User: What surface does this nanobody cover on its target, the copper chaperone CopZ from Clostridiaceae?

Target: MKRVLEIEGMHCMGCVRRATEALEGLDGINTARVDLNEKSAVVDMETEVSEDLLRAALKNVALELVAVKEKKSIFG

Starting nanobody: QVQLQESGGGLVQAGGSLRLSCAASGTTYIIYAMGWYRQAPGKEREFVATITNGGRTKYADSVKGRFTISRDNAKNTVYLQMNSLKPEDTAVYYCAVELLTARVDADDDGYWGQGTQVTVSS

Computed backbone of the complex, before any changes:
Amino acid sequence: MKRVLEIEGMHCMGCVRRATEALEGLDGINTARVDLNEKSAVVDMETEVSEDLLRAALKNVALELVAVKEKKSIFG
Amino acid sequence: QVQLQESGGGLVQAGGSLRLSCAASGTTYIIYAMGWYRQAPGKEREFVATITNGGRTKYADSVKGRFTISRDNAKNTVYLQMNSLKPEDTAVYYCAVELLTARVDADDDGYWGQGTQVTVSS
């Protein structure tokens, strides 16, 4: 399942790398890709990862989770 | 602009085999999932099979045990090996891919091929 995370506090590629590592370090997240221009990340969750865990992981790298949105899939 | 190059369709006798291929190009995003839908005349488009970048597969019940999906991530190419073909497998087969993007301005990350005819004669 895919989720889009809206993130504040990202200003450079170092922030992107740290956000990617923090998110991919969570149990249940297979892949994370961060988009600096969109101020967002997409995560591939193999199992549901709570918003609280996502927020905490991002806070540990000085980033703020603003929202979590479901991303549509064409394969259901 | 994702471009899908489909190949491998055709006419085959019942019990035969075909291998469909679909190569994706024109993107730097990870292709999260690749797969196939099909549409027979007078019917709605139906799911056939999908495979994720991590290798997880899903099949429609009607093709389980007969069709095998695989992908080569280095080539961004998905393959559908269709064995033990039946007349009811006759359809246009549409390759579909789904990117892994953080974009919020689109309904989905999906892209569709033009379709490849598969005809199974008895």

Expert: It covers a face of CopZ's beta sheet, including Lys2, Thr31, Arg33 and Ser40 through Asp44, along with the tail from Lys71 to Phe75. The nanobody's CDR3 loop reaches both regions, while residues from CDR1, CDR2 and the framework help surround the target's Phe75. Numbering runs sequentially along each chain, with no antibody scheme. All structures and outcomes here are computed predictions, and none comes from an experiment.

User: With the starting nanobody as the reference, what does glycine in place of Arg103 do? That CDR3 residue's backbone hydrogen-bonds to the target's Lys71.

Expert: The mutation is predicted to be damaging. Glycine only grazes the target's Val4 and Lys71, and the hydrogen bond disappears, as does one from binder Leu99 to target Lys2. Glycine's flexibility may loosen the loop.

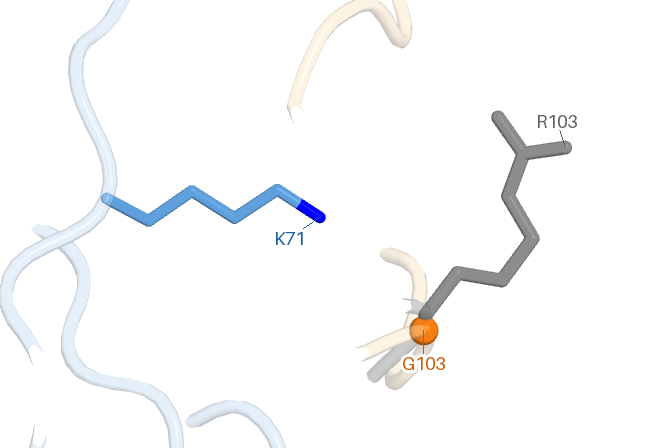
Glycine (orange) in place of Arg103 (gray), with the target's Lys71 (blue). Only one of the repeated predictions is pictured each time, with dashes for its possible hydrogen bonds; the discussion ignores those that don't recur across predictions.

User: What about tyrosine in place of Ala102 and glycine in place of Asp108, both in CDR3? Ala102 lies against target Ser40, Ala41 and Val42, with a backbone hydrogen bond to Ser40. Asp108 touches target Lys72 and Ile74.

Expert: This pair is predicted to be severely damaging. The tyrosine meets target Asp35 and Val42 but lacks the Ser40 bond, and the glycine has no lasting contact. Crowding at the sheet, a looser hold on the tail, or both could be responsible.

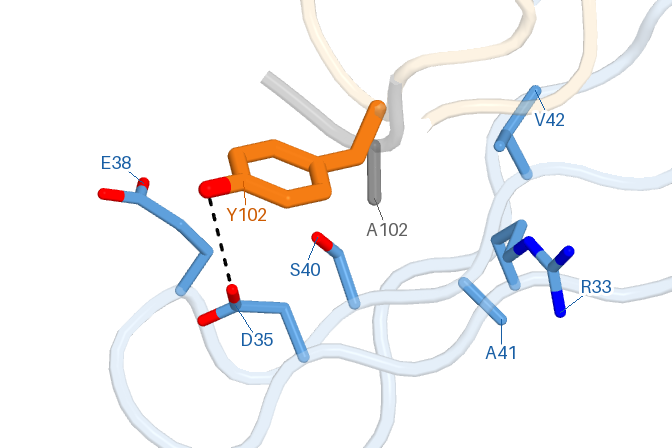
Tyrosine in place of Ala102, with target residues including Asp35, Ser40 and Val42.

User: Suppose we put tryptophan in place of Tyr29 in CDR1 and valine in place of Leu99 in CDR3. Tyr29 skims target Asp35, and Leu99's backbone bonds to target Lys2.

Expert: Expect a very damaging result. The tryptophan rests on target Arg33, but the backbone bond to Lys2 is gone. Valine branches close to the backbone and might distort the loop, though its effect cannot be separated from the tryptophan's.

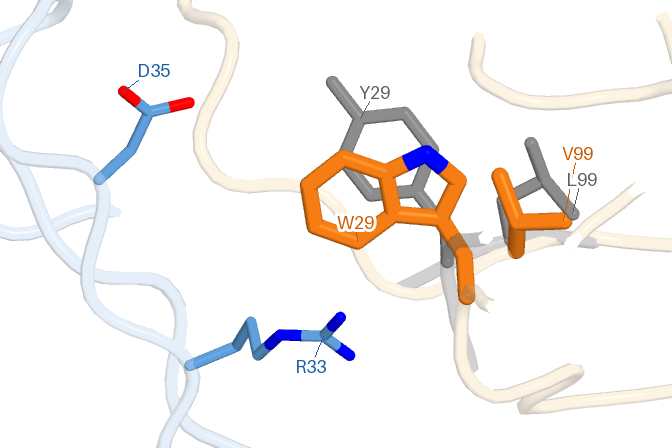
Tryptophan in place of Tyr29 and valine in place of Leu99, with target Arg33 and Asp35.

User: How about phenylalanine in place of Tyr32 with tyrosine in place of Asp109? In CDR1, Tyr32 touches target Lys2 and Asp44. In CDR3, Asp109 forms salt bridges with target Lys2 and Lys71.

Expert: The candidate's mutations are predicted to be highly damaging. Phenylalanine keeps both contacts, but Tyr109 merely brushes target Ile74, which also loses binder Asp108 and Trp112. Removing the charge that pairs with two lysines is a plausible cause, although neither mutation appears alone.

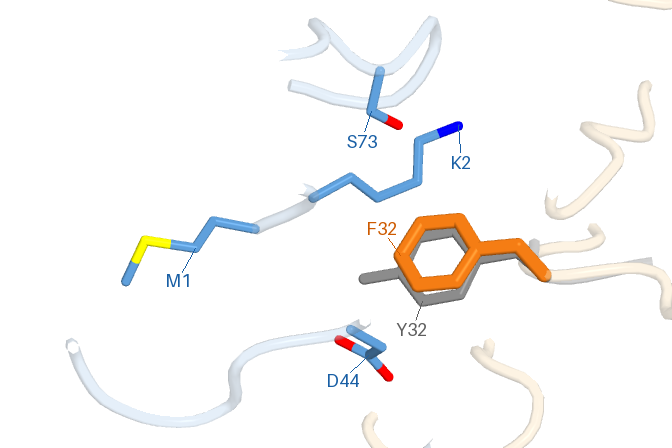
Phenylalanine in place of Tyr32, with target Met1, Lys2, Asp44 and Ser73.

User: And arginine in place of Tyr29, plus leucine in place of Asp107 in CDR3? The originals only graze target Asp35 and Lys72, respectively.

Expert: Together they are predicted to be damaging. Neither new residue settles against the target. Binder Arg56 gains a salt bridge to target Glu46, but Leu99 loses its backbone bond and Asp108 its tail contacts. Residues with little direct contact may still support a loop's shape.

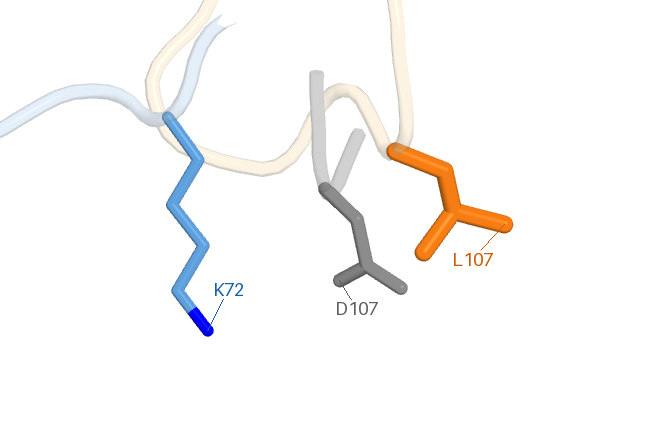
Leucine in place of Asp107, with target Lys72.

User: Leu99 bonds to target Lys2 through its backbone. What happens with glycine in place of Leu99 alone?

Expert: That comes out as damaging in the prediction. The Lys2 bond is lost, although new contacts appear, including a backbone bond from binder Leu100 to target Arg33. Since valine also lacks the Lys2 bond, leucine's side chain probably helps position the backbone.

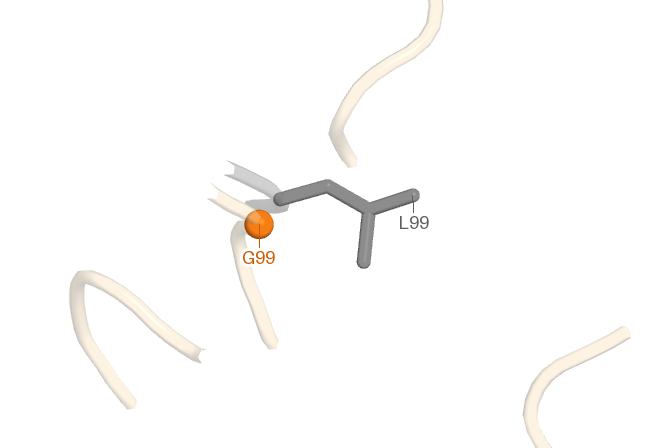
Glycine in place of Leu99, with no target residue near enough to show.

User: What of tyrosine in place of Glu98? This CDR3 glutamate makes a salt bridge with target Lys2, hydrogen-bonds to Ser73 and the backbone of Ile74, and touches Phe75.

Expert: It is predicted to be severely damaging. The nanobody cannot be placed reliably on CopZ, so its new contacts are unknown. The glutamate appears to tie the target's sheet and tail together, which a bulky, neutral ring is unlikely to do.

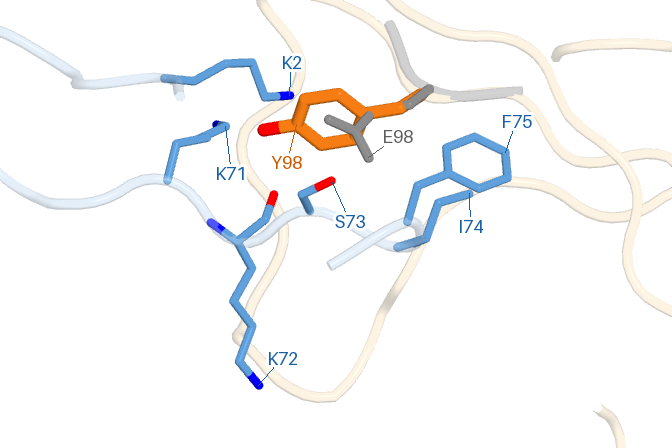
Tyrosine in place of Glu98, overlaid on the reference's pose, with target Lys2 and Lys71 through Phe75.

User: Consider lysine in place of Asn53 in CDR2 and phenylalanine in place of Leu100 in CDR3. Asn53 brushes target Asp44, while Leu100 sits on target Lys2, Thr31 and Val42.

Expert: The pair is predicted to be advantageous, and this candidate becomes the reference. Phe100 keeps leucine's contacts and adds target Arg33, Val43 and Asp44, whereas Lys53 finds no stable partner. A broad ring covering more of the sheet is a likely explanation, but the lysine may contribute too.

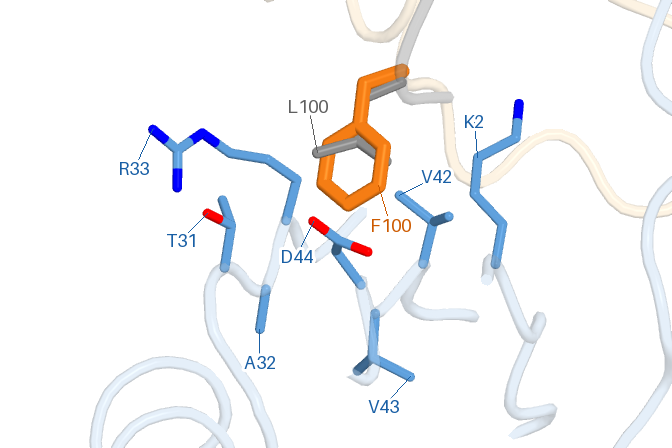
Phenylalanine in place of Leu100, with target Lys2, Thr31 through Arg33, and Val42 through Asp44.

User: What follows from serine in place of Gly35 in CDR1 and tyrosine in place of Arg56 in CDR2? The originals lightly touch target Phe75 and Glu46, respectively.

Expert: The predicted effect is very damaging. Ser35 still only skims Phe75, and Tyr56 makes no persistent contact. Binder Ala33 and Phe47 lose target Phe75, and Tyr37 loses its bond to target Ile74's backbone, though CDR3 gains some tail contacts. Even serine's small side chain might disturb the pocket around Phe75, but either mutation could be at fault.

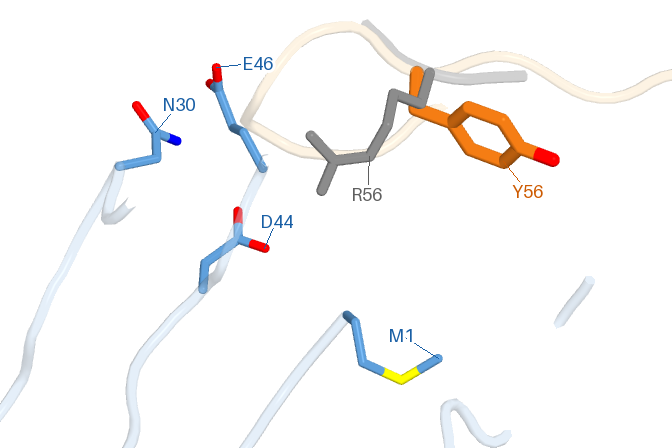
Tyrosine in place of Arg56, with target Met1, Asn30, Asp44 and Glu46.

User: How does lysine in place of Arg103 fare? The arginine still has its backbone bond to target Lys71.

Expert: It is predicted to be advantageous, so Lys103 joins Lys53 and Phe100 in the reference. The lysine only grazes target Glu38 and Lys71, so its contacts don't explain the gain. Both lysine and glycine give up the backbone bond, which suggests that a long, positive side chain matters more here than that bond.

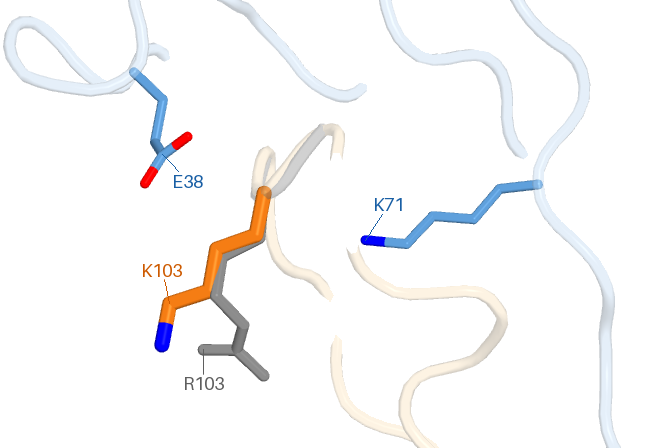
Lysine in place of Arg103, with target Glu38 and Lys71.

User: And tyrosine in place of Phe100, whose ring spans target Lys2, Thr31, Arg33 and Val42 through Asp44?

Expert: The added hydroxyl is predicted to be highly damaging. No dependable arrangement of the complex emerges, leaving no contacts to interpret. Perhaps the hydroxyl lacks room, or would be buried without a hydrogen-bond partner.

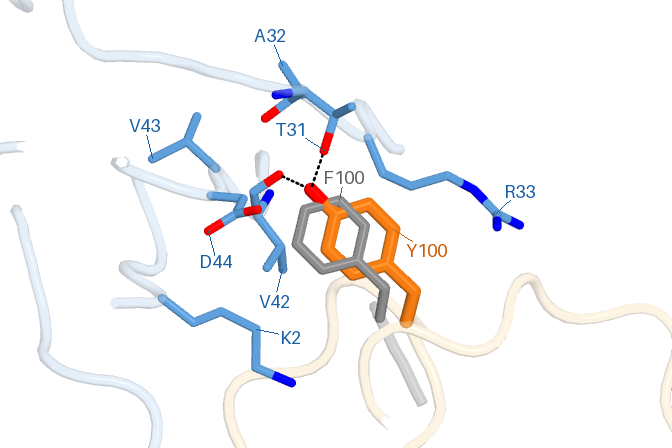
Tyrosine in place of Phe100, with target residues including Thr31, Arg33 and Val42.

User: What about leucine in place of Phe100, on that same patch, with glutamate in place of Gly110, a CDR3 residue that skims target Ile74?

Expert: This combination is expected to be severely damaging. Leucine reaches only target Thr31, Arg33 and Val42, and Glu110 presses against Ile74. Target Lys2 loses its packing with binder Glu98 and its bond to Leu99. Reduced coverage of the sheet and a charge beside a hydrophobic side chain could both contribute.

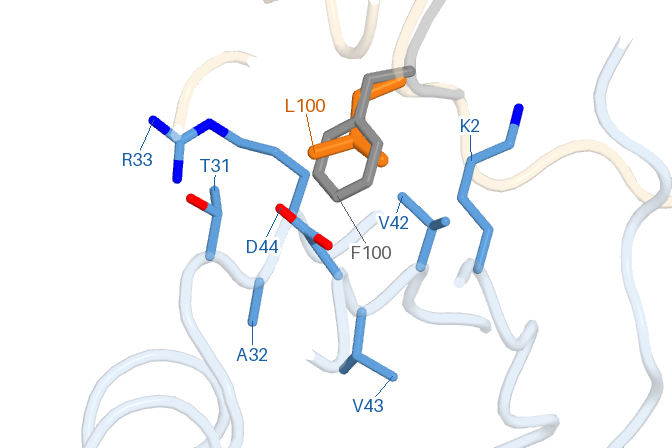
Leucine in place of Phe100, with target residues including Lys2, Thr31, Arg33 and Val42.

User: Take valine in place of Ala102 and glycine in place of Asp109. The alanine lies along target Ser40 to Val42, and the aspartate pairs with target Lys2 and Lys71.

Expert: They are predicted to be very damaging together. Valine additionally reaches target Asp35 and Glu38 but forfeits the backbone bond to Ser40, while glycine removes both salt bridges. The extra packing apparently cannot replace those polar interactions.

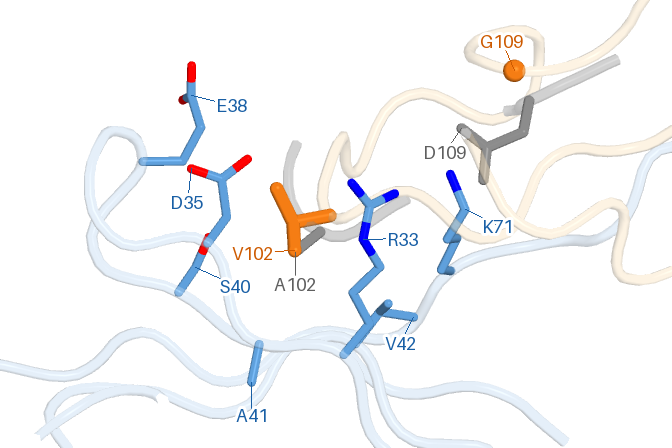
Valine in place of Ala102 and glycine in place of Asp109, with target residues including Asp35, Glu38, Ser40 and Lys71.

User: What does aspartate in place of Met34 do? This CDR1 methionine hardly reaches target Phe75.

Expert: The prediction marks it as severely damaging. Aspartate is just as marginal at Phe75. Binder Tyr32 loses a hydrogen bond to target Asp44, while Arg56 gains a salt bridge to target Glu46. These shifts explain little. Position 34 usually faces a nanobody's core, so a buried charge may disturb the fold.

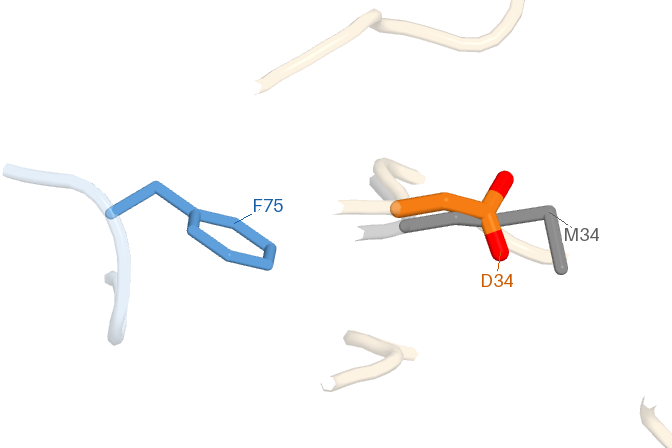
Aspartate in place of Met34, with target Phe75.

User: And leucine in place of Ala102 by itself, where alanine bonds to target Ser40 and touches Ala41 and Val42?

Expert: This single mutation is predicted to be highly damaging. Leucine extends to target Asp35 and Glu38, but the Ser40 bond vanishes, along with Leu99's bond to target Lys2. Tyrosine, valine and leucine all lose the Ser40 bond, suggesting that a small side chain lets the backbone approach the strand.

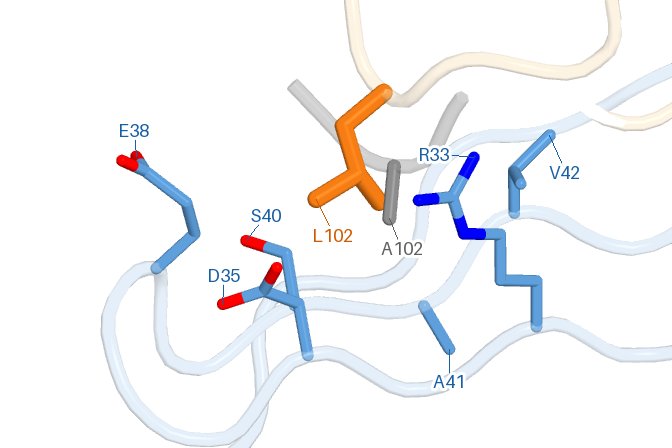
Leucine in place of Ala102, with target residues including Asp35, Glu38 and Ser40.

User: What about tryptophan in place of Asp108, which rests against target Lys72 and Ile74?

Expert: It is predicted to be damaging. Tryptophan touches the same residues, and binder Ala96 gains contact with target Ile74, so the contacts don't account for the decline. A negative charge may simply suit the lysine-rich tail better.

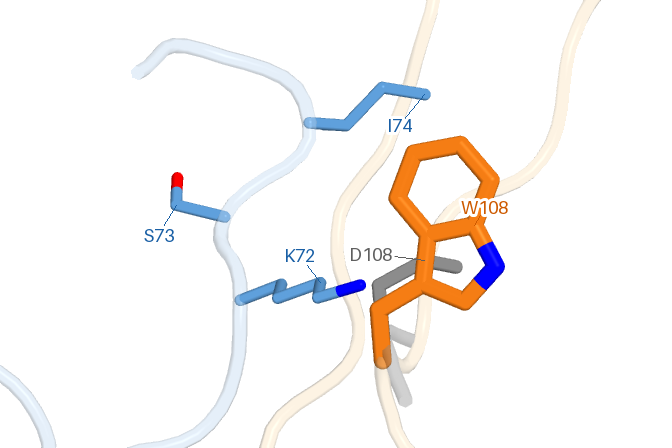
Tryptophan in place of Asp108, with target Lys72, Ser73 and Ile74.

User: Which candidate is best overall, and what does this target want from a binder?

Expert: The best carries lysine in place of Asn53, phenylalanine in place of Leu100 and lysine in place of Arg103. Together these are predicted to be strongly advantageous over the start, and the interface is modelled with confidence.

Final nanobody: QVQLQESGGGLVQAGGSLRLSCAASGTTYIIYAMGWYRQAPGKEREFVATITKGGRTKYADSVKGRFTISRDNAKNTVYLQMNSLKPEDTAVYYCAVELFTAKVDADDDGYWGQGTQVTVSS

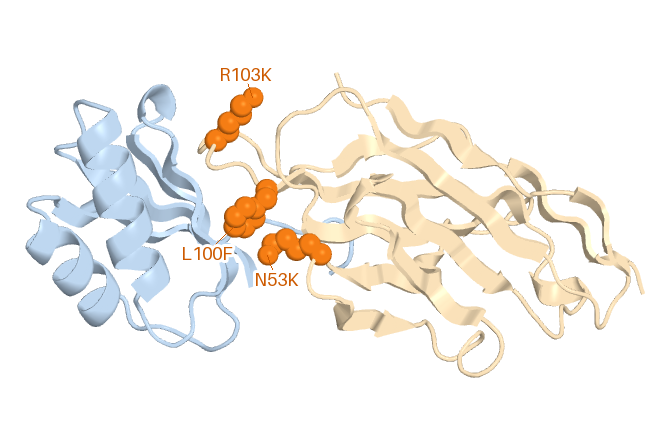
The whole final complex, with CopZ pale blue, the nanobody pale orange and the side chains that differ from the start as orange spheres.

Against CopZ's sheet, the predictions favor a hydrophobic ring without a hydroxyl at binder position 100, a small alanine at 102, and leucine at 99, whose backbone bonds to target Lys2. They favor acidic side chains near the target's lysines: Glu98 for Lys2, probably Asp109 for Lys2 and Lys71, and Asp108 beside Lys72. At 103, lysine is preferred to arginine, and arginine to glycine.

At the tail, they favor keeping target Phe75 enclosed by binder Ala33, Tyr37, Phe47, Thr50 and Ala96, with Trp112 against target Ile74. They argue against bulk at 102, tyrosine at 98 or 100, glycine at 99 or 103, aspartate at 34, and giving up the acidic residues of CDR3.